User: The target is a hotdog fold thioesterase from Erythrobacteraceae: MGAEFVSFDKDTNTVTINFTAPEVFITPRGSVQGGLVAGFLDETMGWAHTYSTNGEYSPLMLDVNFSLLRPVRQGPLVAKGTVIKAGKRIVFLSAELMEPDGTILARGTSTCIPTPNPGIDLSVPR

The starting binder is a nanobody: DVQLVESGGGLVQPGGSLRLSCAASGRTFSRQIMGWFRQAPGKAREFVVAIEGDGSTHDAVSLEGRFTISRDNAKNTVYLQINSLRPEDTAVYYCASRLPFPSKDYSGEKGWLYWGQGTLVTVSS

A model of the two together, with the target as the first chain:
Amino acid sequence: MGAEFVSFDKDTNTVTINFTAPEVFITPRGSVQGGLVAGFLDETMGWAHTYSTNGEYSPLMLDVNFSLLRPVRQGPLVAKGTVIKAGKRIVFLSAELMEPDGTILARGTSTCIPTPNPGIDLSVPR
Amino acid sequence: DVQLVESGGGLVQPGGSLRLSCAASGRTFSRQIMGWFRQAPGKAREFVVAIEGDGSTHDAVSLEGRFTISRDNAKNTVYLQINSLRPEDTAVYYCASRLPFPSKDYSGEKGWLYWGQGTLVTVSS
Repeated sequence: MGAEFVSFDKDTNTVTINFTAPEVFITPRGSVQGGLVAGFLDETMGWAHTYSTNGEYSPLMLDVNFSLLRPVRQGPLVAKGTVIKAGKRIVFLSAELMEPDGTILARGTSTCIPTPNPGIDLSVPR
Repeated sequence: DVQLVESGGGLVQPGGSLRLSCAASGRTFSRQIMGWFRQAPGKAREFVVAIEGDGSTHDAVSLEGRFTISRDNAKNTVYLQINSLRPEDTAVYYCASRLPFPSKDYSGEKGWLYWGQGTLVTVSS
């Protein structure tokens, strides 16, 4: 996905990630296929949750809802993911995908279950 | 939240060696990428070296391998061994941490989430 971590704001629980939409993602109509746009949003929301827990948890996504507002073109993209509400059992997430100038291209929301991060905790048998 | 506390700075002579320590708090130390930055007077803070949870290291090319990072996950501590000290190594040295991410560009400050307050190293005759 060409993802590059930019920052995480601890006060707002918001992650910023740069993506580059490669030519291979582009349909004949000149835009990124909608399912791949949802992938940018989903990945961003997952990192927002992971960073908000300092890597102790990763999300098990229960749903992903998204709206495509404008065509997504090849090239640089900016995504912002936010933890909207972090309950003990259910966490609510949102994300926006933008051009570098801030023009919003797509939005998404998700609910998830916080799950202990097994990839970081490799020394623990289970 | 992670709290980082550096120690071991001080006045040393050129050609000497120094070991800096960084004590980290939190349950996630073994998952963190740890690193050292430094800021010389009047200059931007620059990347020195990083170490991943598995012990893999990444050095700034310009520092000629004089800086060696290590970590002790049992003690939640990261070390920076500085050898063959030169006057231009005079700087405040900062310990920092970040979470793993697929891209491994460690040189930018924005990717590092937690910072210590720094420890001063002065190299002077």

Where do they meet?

Advisor: The binder's CDR3 covers a largely hydrophobic patch around target Phe5, Ile17, Trp47 and Tyr51. Its CDR1 meets the target's Asn54–Glu56 loop, beside the C-terminal tail. Numbering is sequential along each chain, with no antibody scheme. All structures and binding effects here are computed, not measured.

User: Would dropping Q32K mean missing a better binder?

Advisor: No, it is predicted to bind about the same. In CDR1, Gln32 hydrogen-bonds to target Asn54. Lysine bonds to that residue's backbone and rests against it, but binder Thr28 loses its own bond there, suggesting an even trade. The starting design remains the current lead.

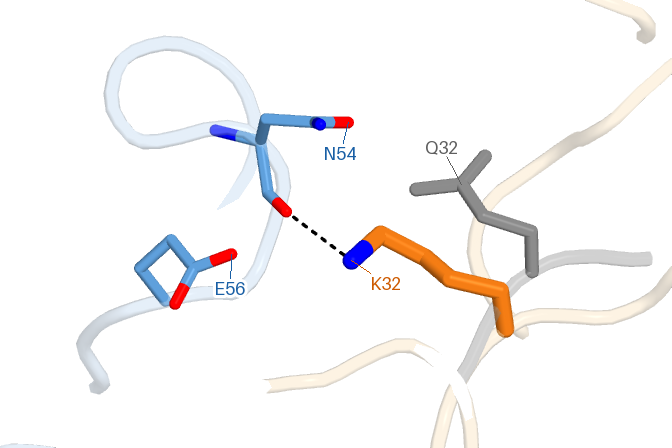
Q32K beside target Asn54 and Glu56, with the old side chain gray, the new one orange and target residues blue. The close-ups each come from a single predicted structure, whose polar contacts are dashed; the discussion ignores those that don't recur across predictions.

User: Is binding impaired by R31W?

Advisor: No, predicted binding is enhanced. Arg31 in CDR1 only grazes the target, whereas tryptophan lies against target Gly55 and Asn117, where a broad ring probably fits well. Binder Arg27 also gains hydrogen bonds to the tail's backbone at Leu122 and Val124. This variant becomes the current lead.

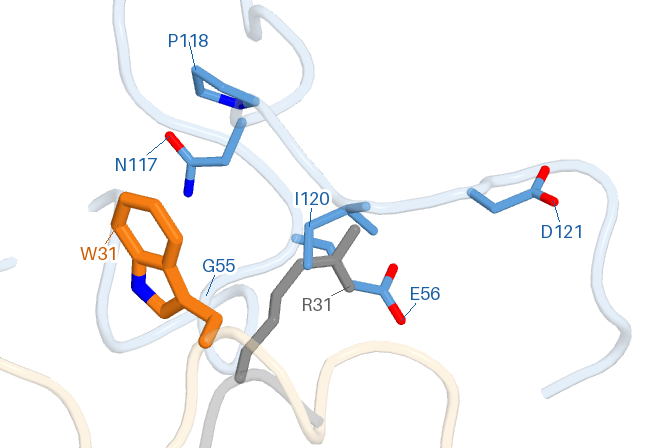
R31W among target Gly55, Glu56, Asn117 and nearby tail residues.

User: What is the net effect of adding Q32R+D105N?

Advisor: A large predicted gain. Binder Arg32 hydrogen-bonds to both the side chain and backbone of target Asn54, where glutamine reaches only the side chain. In CDR3, Asn105 replaces a negative charge near target Glu4 with a hydrogen bond, presumably easing repulsion. Either change could be responsible, and both carry forward.

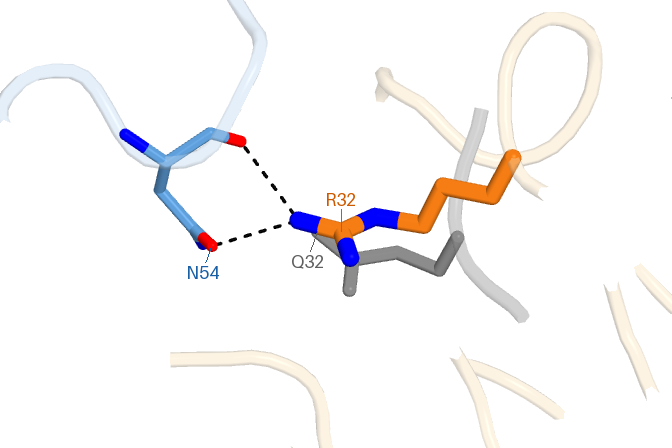
Q32R beside target Asn54.

User: Would the T28L+S30N variant lose grip on the target?

Advisor: Yes, its modelled grip loosens greatly. Binder Leu28 touches target Glu56 and Ile120 just as threonine does, but Asn30 gives up serine's hydrogen bond to the backbone of target Gly119. Binder Arg27 also loses some tail contacts, so CDR1 may sit less well. Neither change is kept.

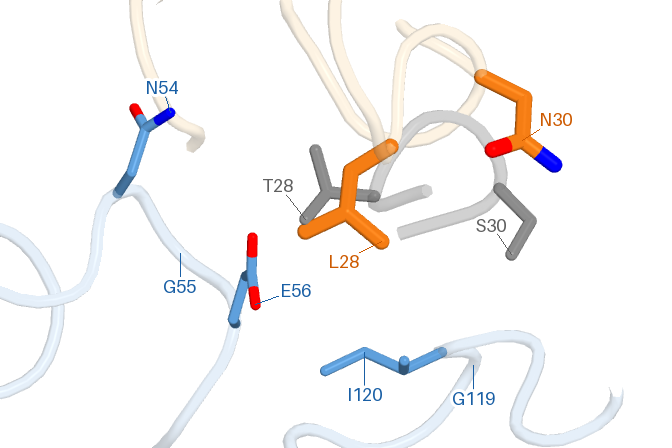
T28L+S30N near target Glu56, Gly119 and Ile120.

User: Would I miss a better binder by skipping S30T+R32K?

Advisor: No, skip it; predicted binding declines sharply. Binder Thr30 merely brushes target Gly119, and Lys32 holds only the side chain of target Asn54. Each position thus loses a hydrogen bond to the target's backbone, and either loss could matter.

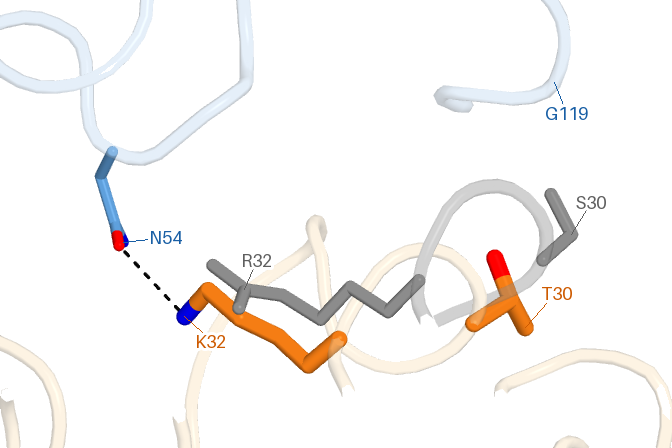
S30T+R32K with target Asn54 and Gly119.

User: Does F101R impair binding?

Advisor: Yes, severely in the prediction. Phe101 in CDR3 nestles among target Ala3, Glu4, Phe5, Ile17 and Trp47. Arginine retains only Trp47 from that set, adding a bond from its own backbone to target Tyr51. Binder Pro102 takes over some contacts, but a charged group seems ill suited to this greasy patch. Phenylalanine stays.

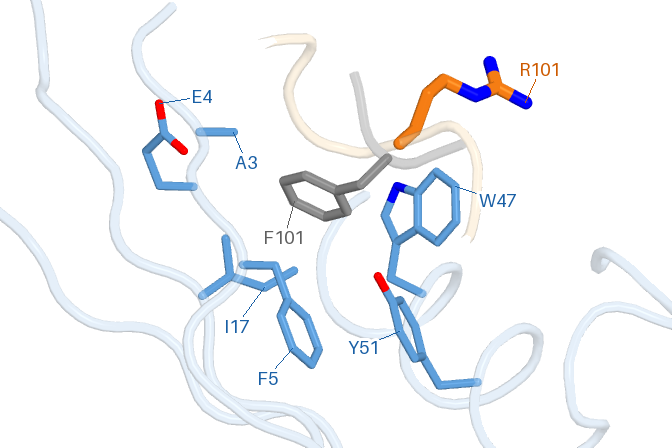
F101R among target Phe5, Ile17, Trp47 and Tyr51.

User: What is the net effect of R27L on the current lead?

Advisor: A large computed loss. Arg27 in CDR1 forms a salt bridge with target Glu56 and lies along the tail, bonding to the backbone of Val124. Leucine's side chain can make neither polar interaction and finds no stable contact, and the binder's pose shifts. Arginine stays.

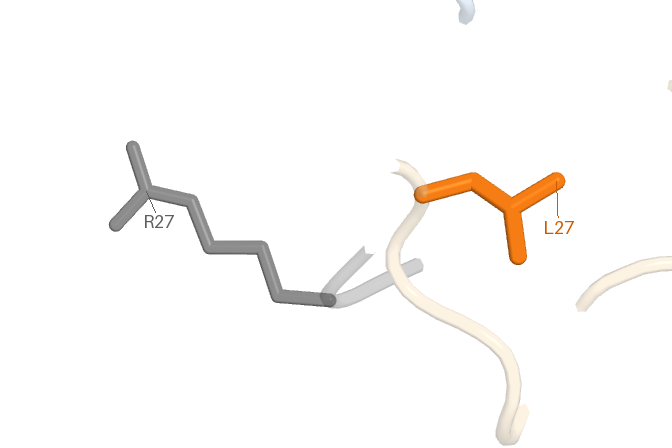
R27L, with the old binder laid onto the new pose.

User: Would R32N+S103W loosen the binder's grip?

Advisor: Yes, the expected grip is far weaker, so the pair is set aside. In the current lead, Arg32 bonds to target Asn54, while Ser103 in CDR3 skims target Ala3 and Glu4. The variant cannot be placed reliably on the target, so its contacts offer no explanation.

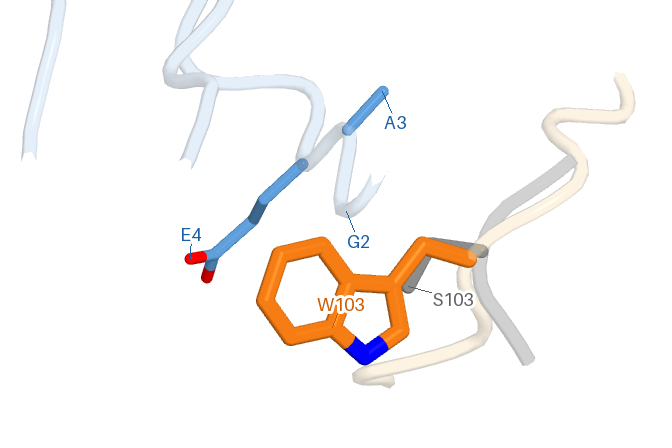
S103W near target Gly2, Ala3 and Glu4.

User: If I drop S30G+R32Y, do I miss a better binder?

Advisor: No, drop it; predicted binding falls steeply. Binder Gly30 lacks the hydroxyl that bonds to target Gly119, and Tyr32 holds only the backbone of target Asn54. Binder Arg27 also loses its bond to target Val124. Glycine may additionally make CDR1 floppier, though the two changes cannot be separated.

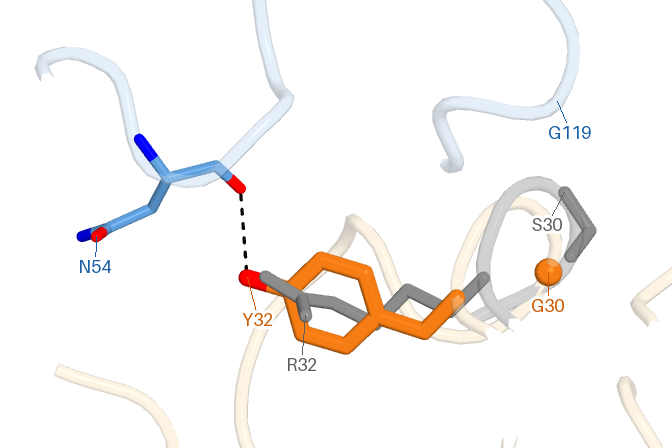
S30G+R32Y with target Asn54 and Gly119.

User: Is binding impaired by S30P?

Advisor: Not at all; it is predicted to improve. Proline trades serine's hydrogen bond for packing against target Gly119, so that bond is evidently dispensable. Binder Trp31 now reaches target Trp47, and binder Lys110 meets target Val6. Proline's rigid ring may hold CDR1 in a favorable shape. This variant becomes the current lead.

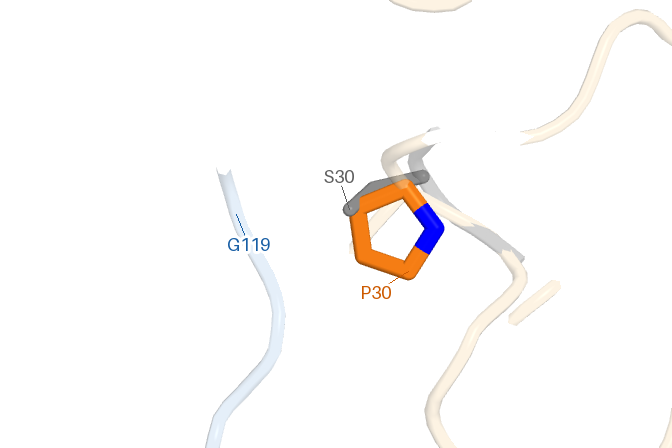
S30P beside target Gly119.

User: What is the net effect of F101W+N105T?

Advisor: A net loss in modelled binding. Binder Trp101 keeps phenylalanine's partners, adds target Tyr51 and bonds to the backbone of target Ala3. Binder Asn105 by now only grazes target Glu4, and threonine makes no lasting contact. The newly gained contacts of binder Trp31 and Lys110 disappear, perhaps outweighing the local gains. The current lead stands.

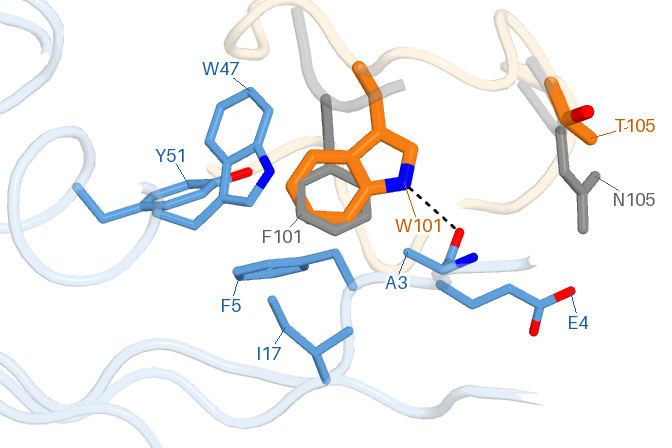
F101W+N105T with target Ala3, Glu4, Trp47 and Tyr51.

User: Would the R27G variant lose grip?

Advisor: Yes, its predicted grip loosens. Glycine gives up the salt bridge to target Glu56 and the bonds to the tail's backbone, leaving a faint touch on target Gly119. Binder Thr28 picks up tail contacts, apparently too little to compensate. The change is not kept.

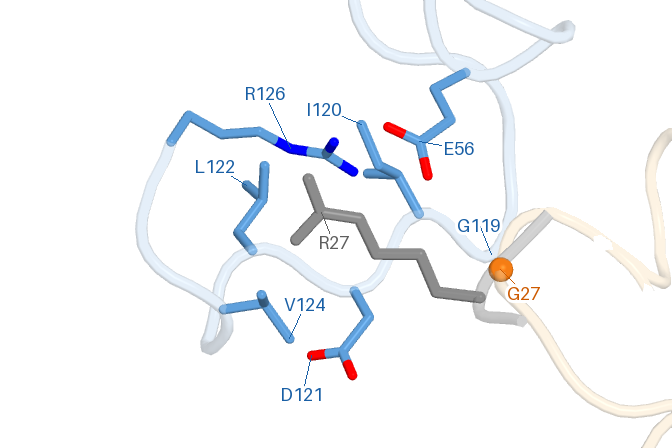
R27G with target Glu56, Gly119, Leu122, Val124 and Arg126.

User: Would leaving out W31F+L113Y cost me a better binder?

Advisor: No, leave it out; computed binding declines. The smaller Phe31 keeps most of tryptophan's partners and adds target Ile120, but misses target Trp47. In CDR3, Tyr113 trades leucine's contact with target Tyr51 for a bond to the backbone of target Phe8. Reduced packing on the target's helix may be the cost at either position.

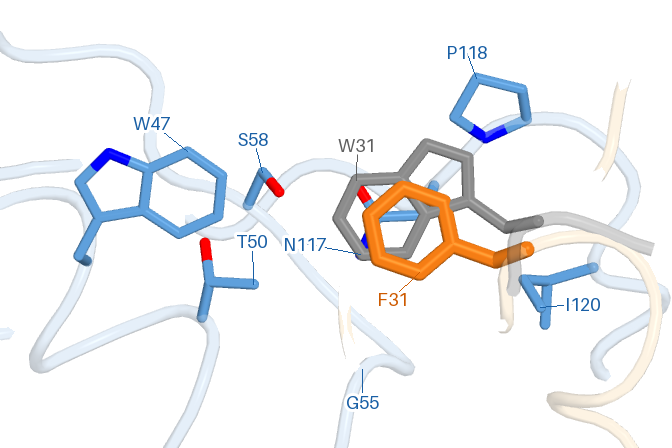
W31F among target Trp47, Thr50, Gly55, Asn117 and Pro118.

User: Does P30S+W31R impair binding?

Advisor: Yes, heavily, according to the prediction. It reverses two changes that each help alone. Binder Ser30 has no steady hold on target Gly119, and Arg31 bonds to the backbone of target Pro118 but abandons target Trp47, Thr50 and Gly55. A ring seems better at spanning this surface. Proline and tryptophan stay.

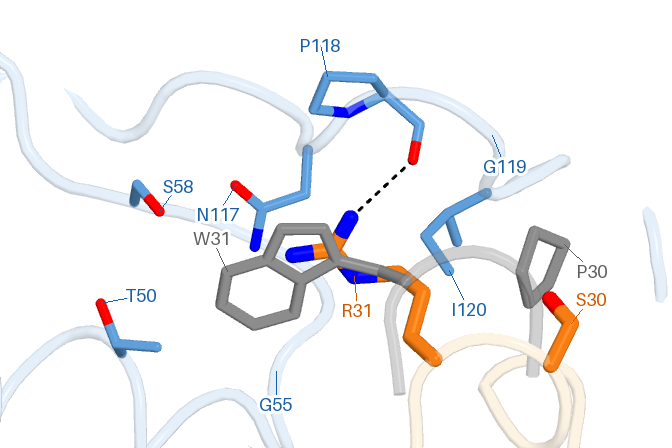
P30S+W31R near target Thr50, Gly55, Pro118 and Gly119.

User: What is the net effect of R27H+L113W?

Advisor: A large predicted loss. Binder His27 hydrogen-bonds to target Glu56 and Arg126 but lacks arginine's salt bridge and bonds to the tail's backbone. Binder Trp113 keeps target Tyr51 while exchanging target Phe5 for Phe8 and Lys10, and binder Asp1 loses its salt bridge to that lysine. Either change may be at fault, and neither is kept.

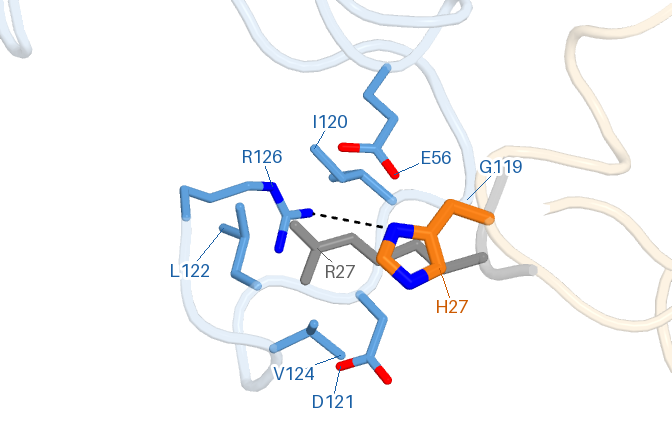
R27H with target Glu56, Leu122, Val124 and Arg126.

User: Would the P102L variant lose grip?

Advisor: Yes, it is expected to hold far more weakly. Pro102 in CDR3 rests on target Trp47, while the leucine variant yields no trustworthy pose to compare. Proline may shape the loop around binder Phe101, but that is conjecture. The current lead is unchanged.

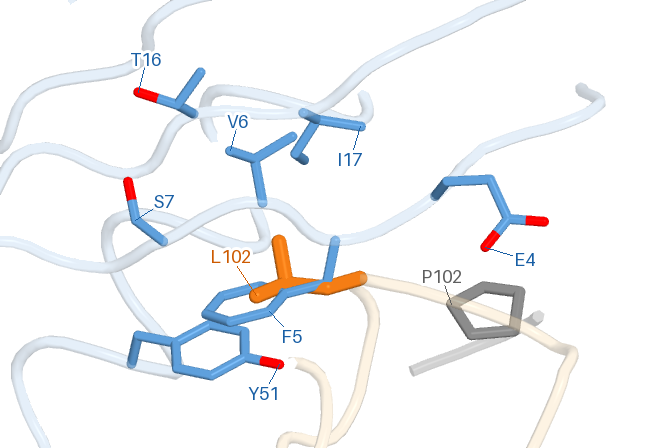
P102L laid onto the earlier design's pose, near target Phe5, Ile17 and Tyr51.

User: Which design comes out best?

Advisor: The one carrying S30P+R31W+Q32R+D105N, which has a confidently modelled interface and is predicted to bind far better than the start: DVQLVESGGGLVQPGGSLRLSCAASGRTFPWRIMGWFRQAPGKAREFVVAIEGDGSTHDAVSLEGRFTISRDNAKNTVYLQINSLRPEDTAVYYCASRLPFPSKNYSGEKGWLYWGQGTLVTVSS

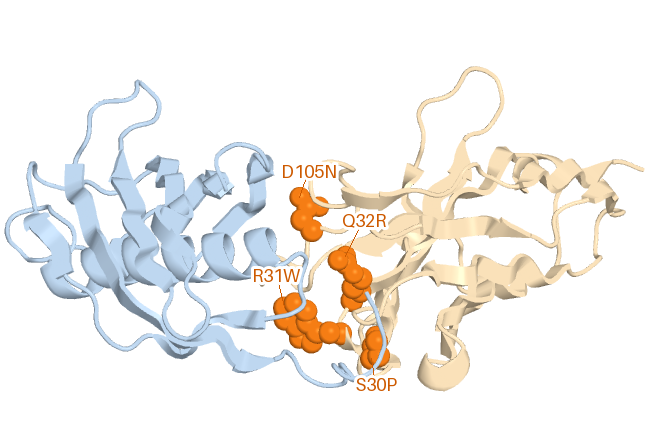
The whole final complex, with the target pale blue, the binder pale orange and side chains that differ from the start as orange spheres.

User: What does this target want from a binder?

Advisor: In CDR1, the predictions favor Arg27 to pair with target Glu56 and hold the tail's backbone, a rigid Pro30 against target Gly119, and a broad Trp31 spanning the target's helix, loop and tail. Binder Arg32, bonding to both side chain and backbone of target Asn54, also looks favorable, though it is never tested alone.

In CDR3, they favor Phe101 and Pro102 on the hydrophobic patch around target Trp47. Paired changes suggest keeping Leu113 against target Phe5 and Tyr51, and a neutral Asn105 near target Glu4.

They argue against shortening binder Arg27, putting arginine at binder positions 31 or 101, and swapping Pro102 for leucine. A new hydrogen bond or bulkier side chain is no guarantee of better predicted binding, especially when contacts elsewhere slip away.